# Fitting a nanobody to a nuclease A inhibitor

The surface this nanobody covers combines a loop rich in proline and aromatic residues, an acidic helix, and a neighboring patch of tyrosines and phenylalanines. It belongs to a nuclease A inhibitor family protein from Nostocaceae.

Target sequence: MAHQTNDSLVESLKQATEGIVYTSESDYPFEVIHWQTNGEPITAETIIKKAGTQKDIAVEVIDFSEFFNPEIPDPDWYGTQEKAEAARYKKLMEIFRHNLSNIQVYRLGEIEVDIYILGQSGNGDIIGLSTKSIET

Starting nanobody: QVQLQESGGGLVQAGGSLRLSCAASGTIFSKDVMGWYRQAPGKEREFVATIQNHIFTLYADSVKGRFTISRDNAKNTVYLQMNSLKPEDTAVYYCAVLLVDDGNKSYWGQGTQVTVSS

This is the structural model for those sequences.
Amino acid sequence: MAHQTNDSLVESLKQATEGIVYTSESDYPFEVIHWQTNGEPITAETIIKKAGTQKDIAVEVIDFSEFFNPEIPDPDWYGTQEKAEAARYKKLMEIFRHNLSNIQVYRLGEIEVDIYILGQSGNGDIIGLSTKSIET
Amino acid sequence: QVQLQESGGGLVQAGGSLRLSCAASGTIFSKDVMGWYRQAPGKEREFVATIQNHIFTLYADSVKGRFTISRDNAKNTVYLQMNSLKPEDTAVYYCAVLLVDDGNKSYWGQGTQVTVSS
């Protein structure tokens, strides 16, 4: 398991999320996050600072495995196209697990919820994904 | 044993919208897979959309940008919002569910008719 460079990892995440959306009351694409830090830890405070949002925003932390369901079932009604997309999802999970440490999922706000899926690269940068959920 | 009941079908003019619902008689968890398929007269059943969780969604190319699949796990319901409907969307629409904790067993609804007039 070789560590990718940060630029290569960011490109891998862009490719892996192309055409994938986070589905809530509205669909939102994923954006790749790369915050060049000096080993700054992933915390609510760090995310609020980098995102430029209100300090009193509601914050919820959820487990990475709850955000990414660990396995995609293979229903008997899936054809070739559906199976190929299931493989893309599994590859996205593998990119996170093989290249990032201390992976955390933060949900910021209410109704319009910003979601950050972040880990630390080998040099301490914070890399991951962001998206949005509409929850009324 | 889970039963599925589709609703929301009907007659609509081209360019119109319909929202299909599929209610399950049992609990549906985020890990479970839900989907929509359709069958027009004289044609094979066609994939429309599938959803497992908030990230894994997939649409047939013919409906991308017009249809949206969503789910409400609290109500054990999956939805299909159909916008900009075309006569070619005329079909019986079926929902399907795979329940992971029931041995990956699949269940199908009875279907609801959607008719799009020009």

Residues are numbered sequentially along each chain, not by an antibody scheme. At the start, the binder's CDR1, CDR3 and framework surround the target loop from P73 to Y78, while CDR2 reaches target Y22, T23, F68 and the helix carrying E82 and Y89.

Every structure and binding effect here is predicted by computation, not measured. Each step modifies the template, meaning the best design so far.

## Around the tryptophan loop

Step 1. Binder V33, in CDR1, rests against target P73, P75, W77 and Y78. What does V33P do?

Result: The modelled interface improves, and P33 enters the template. It touches target I72, P75 and W77, while binder K31 and V100 also reach I72. Proline restricts the backbone, which may hold CDR1 in a suitable shape.

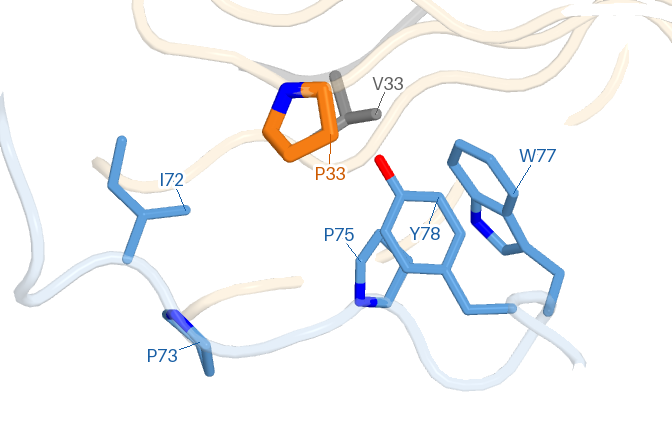
V33P beside target I72, P75 and W77, with the old side chain gray, the new one orange and target residues blue. These views use one predicted model apiece and draw its polar contacts as dashes; the text counts only contacts that most of the models share.

Step 2. Binder L98, in CDR3, touches target P75. How does an aromatic ring, L98F, fare?

Result: Predicted affinity is about the same, so leucine stays. The ring reaches target P73 and W77 as well as P75, a reminder that more contact need not bring a gain.

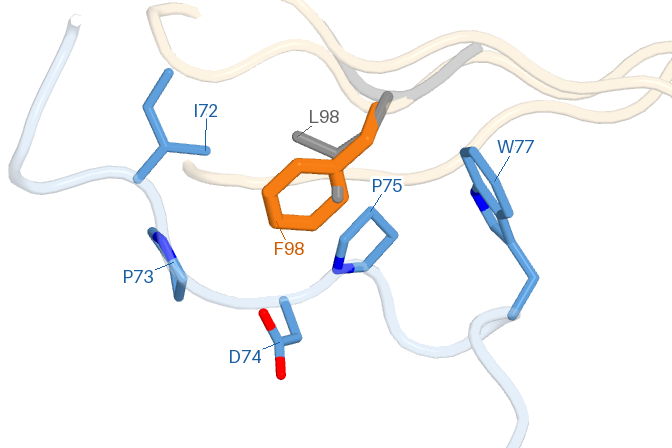
L98F beside target P73, P75 and W77.

Step 3. Binder S106 hydrogen-bonds to target D76 and W77. What follows from S106I?

Result: The substitution is computed to be strongly unfavorable and is dropped. No reliable binding arrangement emerges, plausibly because a bulky hydrocarbon cannot replace the hydroxyl's hydrogen bonds.

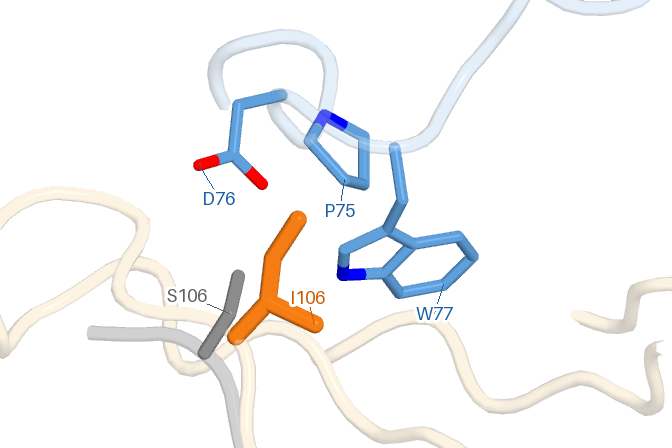
S106I laid onto the template's pose, near target D76 and W77.

## CDR2 beside target Y22 and T23

Step 4. Binder T57 only grazes target T23 and Y89. Does removing its methyl group, T57S, matter?

Result: Predicted affinity is essentially unchanged, and the template stands. Serine has no lasting target contact. Binder T50 also loses target Y78, and binder S106 its bond to D76, without evident cost.

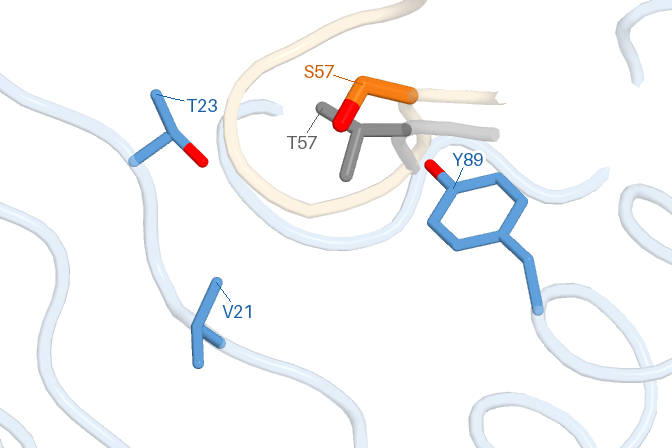
T57S with target V21, T23 and Y89.

Step 5. Binder H54 lies against target Y22 and hydrogen-bonds to the backbone of T23. What happens with H54R?

Result: Predicted affinity is higher, and R54 is kept. It contacts target I62 and F67, and its backbone bonds to Y22 and F67. Arginine's reach may outweigh its closeness to the like-charged target R107.

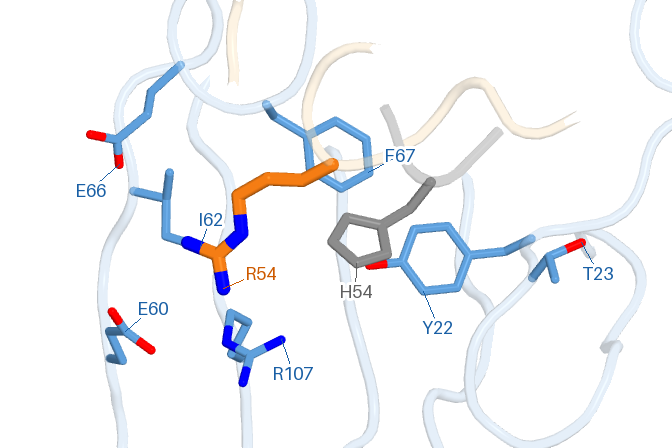
H54R among target Y22, I62, F67 and R107.

Step 6. Binder I55 sits among target Y22, F30, F67, F68 and Y89, while T57 skims target T23. What does I55V/T57I bring?

Result: The pair is computed to be favorable and joins the template. V55 retains those aromatic partners except F67, and I57 settles against T23. Binder Q52 and N53 gain hydrogen bonds to target Y78 and Y89, respectively. Nonpolar packing may be better distributed, but neither substitution can be credited alone.

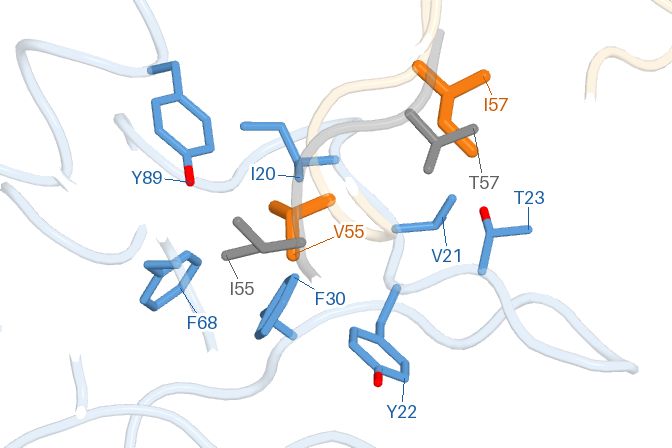
I55V/T57I with target Y22, T23, F30, F68 and Y89.

Step 7. In this template, binder R54 lies against target Y22 and bonds to the T23 backbone, with V55 in the aromatic cluster. How does R54L/V55T compare?

Result: The modelled interface deteriorates, and neither is kept. L54 touches target I62, and T55 bonds to the target's F67 backbone. Farther away, binder Y37 loses its hydrogen bonds to target W77 and E82, which may contribute.

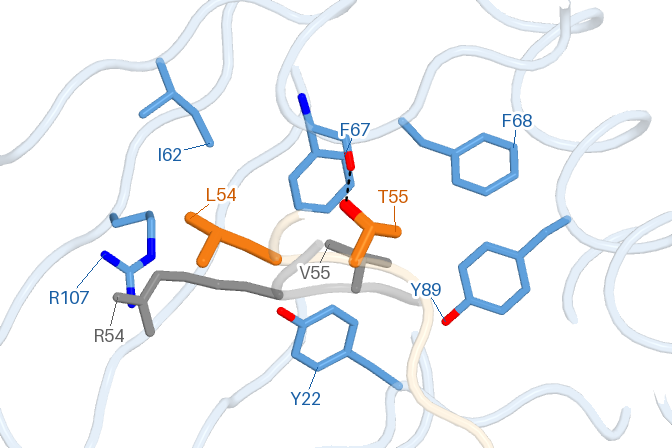
R54L/V55T near target Y22, I62 and F67, with the old binder laid onto the new pose.

## Across CDR2, CDR3 and the target helix

Step 8. Binder R54 meets target Y22 and T23, and binder L98 now meets P73 and P75. What comes of R54Y/L98I?

Result: Predicted affinity is much lower, so the template stays. The binder cannot be placed with confidence, leaving no contacts to show whether the ring or the altered branching is responsible.

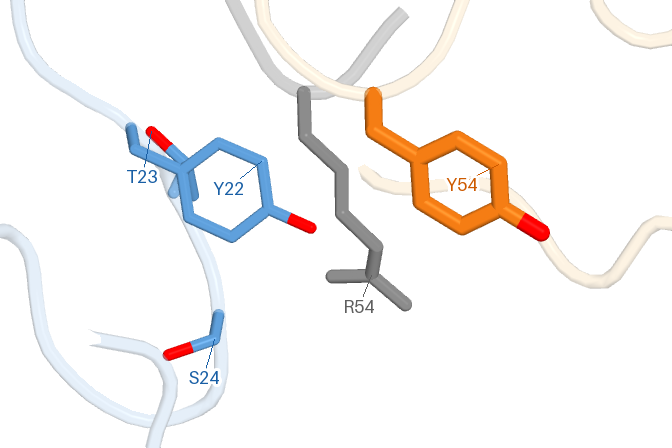
R54Y laid onto the template's pose, near target Y22, T23 and S24.

Step 9. Binder F56 spans target I72, Y78, E85, A86 and Y89, while binder A96 abuts W77. What is the effect of F56H/A96F?

Result: The pair is computed to be highly unfavorable and is discarded. No dependable complex appears. Histidine may be too polar for the first site, or phenylalanine too large for the second.

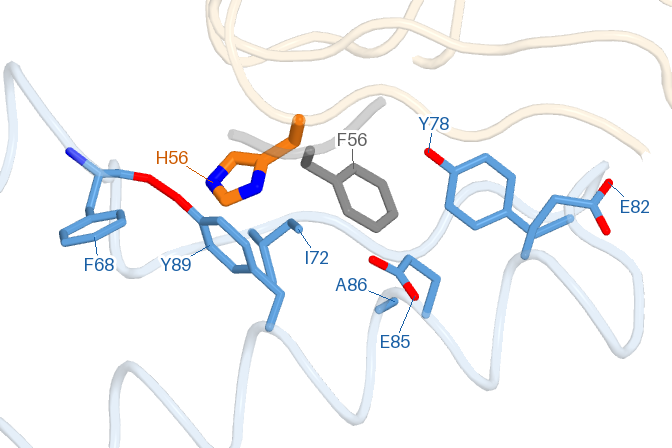
F56H laid onto the template's pose, among target I72, Y78, A86 and Y89.

Step 10. Binder V55 occupies the aromatic cluster, Y59 bonds through its backbone to target Q81, and L98 covers target P73 and P75. Where does V55S/Y59R/L98F lead?

Result: Predicted affinity is lower, and the template is unchanged. The binder shifts, with S55 meeting target Y22 and F67, R59 forming a salt bridge to target D27, and F98 spreading along the loop. Position 55 loses target F30, F68 and Y89, and binder Y37 its bond to E82. The new contacts apparently do not compensate.

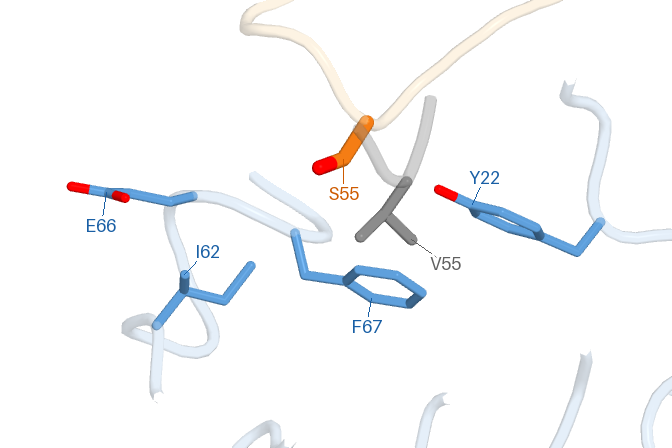
V55S near target Y22 and F67, with the old binder laid onto the new pose.

Step 11. With binder R54 still at target Y22 and T23, and L98 on the two target prolines, what does R54K/L98Y do?

Result: The modelled interface deteriorates sharply, and both are dropped. K54 keeps most of arginine's contacts and Y98 adds target D74 and W77. However, binder P33 loses W77, and binder T50 and Q52 lose their bonds to Y78. The fit around the loop may be disturbed, though a ring at 98 was tolerated in step 2.

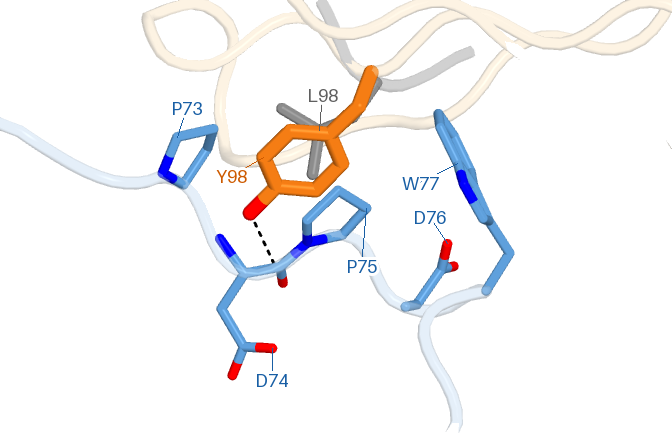
L98Y beside target P73, D74, P75 and W77.

Step 12. Binder T50 bonds to target Y78, V55 sits among the aromatics, and the Y59 backbone bonds to target Q81. How does T50S/V55N/Y59V fare?

Result: The modelled interface improves, and all three enter the template. The binder shifts: S50 bonds to target W77, N55 to target R107 and (through its backbone) Y22, and V59 touches target T23. Binder F47 gains target W77 and Y78 as Y37 loses its bonds. Y37 also lost bonds in steps 7 and 10, so the difference probably lies in what replaces them.

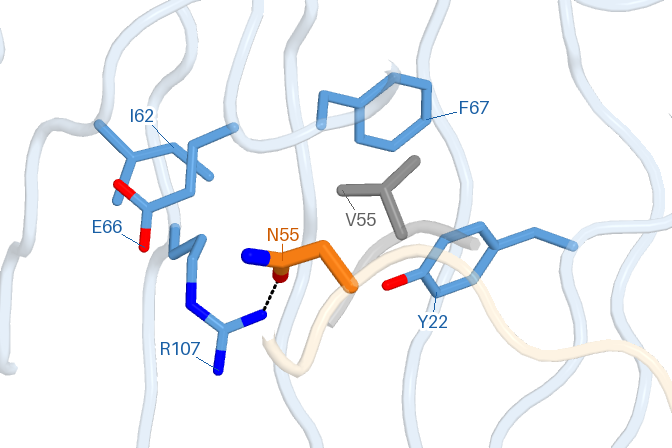
V55N near target Y22, F67 and R107, with the old binder laid onto the new pose.

Step 13. Binder F56 now touches target F68, A86 and Y89, L58 lies against target Y78, E82 and E85, and S106 bonds to target D76. What about F56D/L58P/S106L?

Result: Predicted affinity is far lower, and none is retained. The binder finds no convincing placement. A buried charge, a backbone strained by proline and a missing hydroxyl are all possible causes.

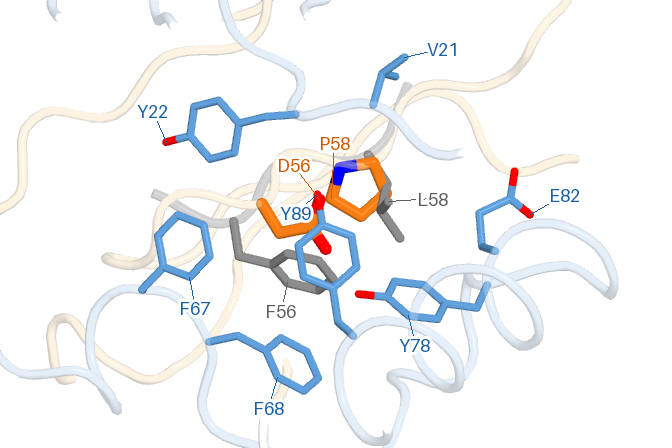
F56D/L58P laid onto the template's pose, near target F68, Y78, E82 and Y89.

## Near target I72, W77 and R107

Step 14. Binder Q52 leans on target I72. What does Q52R change?

Result: The substitution is computed to be unfavorable, so glutamine stays. Arginine keeps I72 and adds a hydrogen bond to the target's N69 backbone. These contacts do not explain the decline.

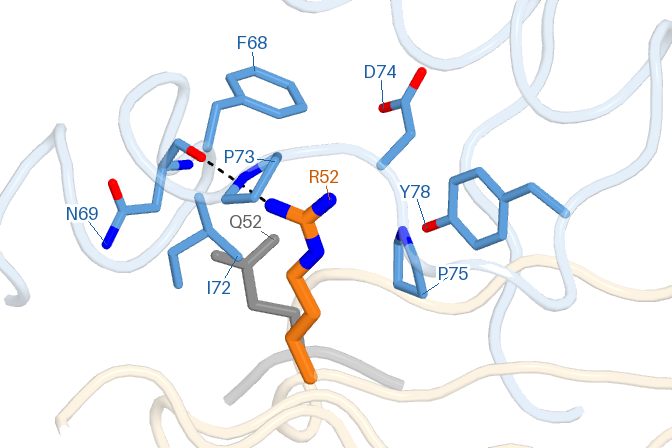
Q52R beside target N69, I72 and Y78.

Step 15. Binder V97 makes only glancing contact with target W77. What follows from V97N?

Result: Predicted affinity is much lower, and valine remains. No trustworthy binding geometry emerges. Valine may support the base of CDR3, a role for which polar asparagine would be poorly suited.

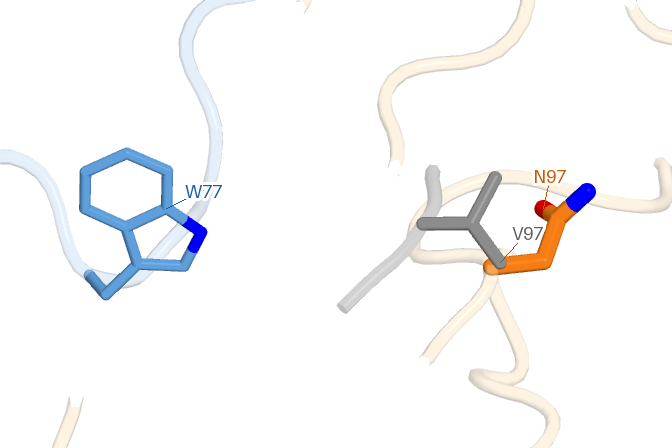
V97N laid out beside target W77.

Step 16. Binder N55 touches target F67 and bonds to Y22 and R107. What happens when N55I restores the starting residue?

Result: The modelled interface deteriorates, so N55 stays. Isoleucine contacts target Y22, I62 and F67 but loses the bond to R107, and binder Q52 loses I72. In the shifted pose, this position seems to benefit more from a polar partner for R107 than from extra packing.

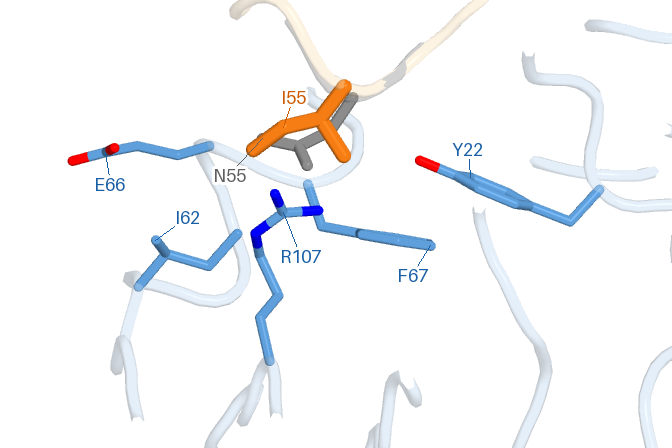
N55I among target Y22, I62, F67 and R107.

## The whole interface

The best design is the template from step 12, carrying V33P/T50S/H54R/I55N/T57I/Y59V. Its predicted affinity is much higher than that of the starting nanobody.

Final sequence: QVQLQESGGGLVQAGGSLRLSCAASGTIFSKDPMGWYRQAPGKEREFVASIQNRNFILVADSVKGRFTISRDNAKNTVYLQMNSLKPEDTAVYYCAVLLVDDGNKSYWGQGTQVTVSS

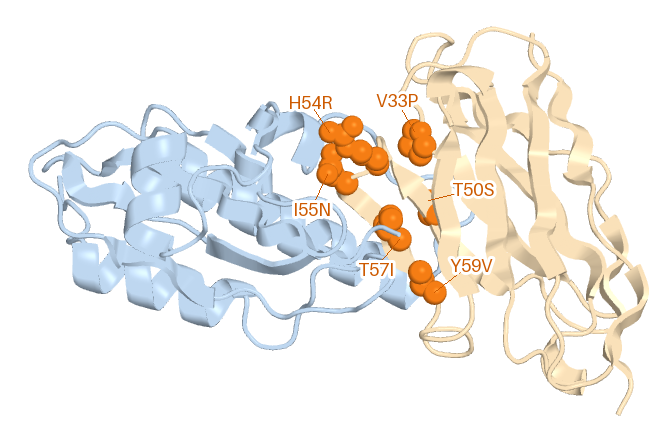
The final complex, with the target pale blue, the binder pale orange and side chains that differ from the start as orange spheres.

What does this target want from a binder? Around its W77 loop, the predictions favor proline at binder position 33, nonpolar contact from F47, A96 and L98, and small hydroxyl side chains at 50 and 106. Against its helix, they favor keeping hydrophobic F56 and L58. Elsewhere in CDR2, they favor glutamine at 52, arginine at 54 (which ends in a salt bridge with target E60), asparagine at 55 facing target R107, and branched nonpolar residues at 57 and 59 against target T23. The preferences at 50, 56, 58, 59 and 96, and for isoleucine at 57, rest on combined substitutions and are less certain.

The predictions argue against bulky hydrocarbons at 106, arginine at 52 and asparagine at 97, even though 97 scarcely meets the target. They offer no reason to enlarge 98, where added contacts never come with a gain.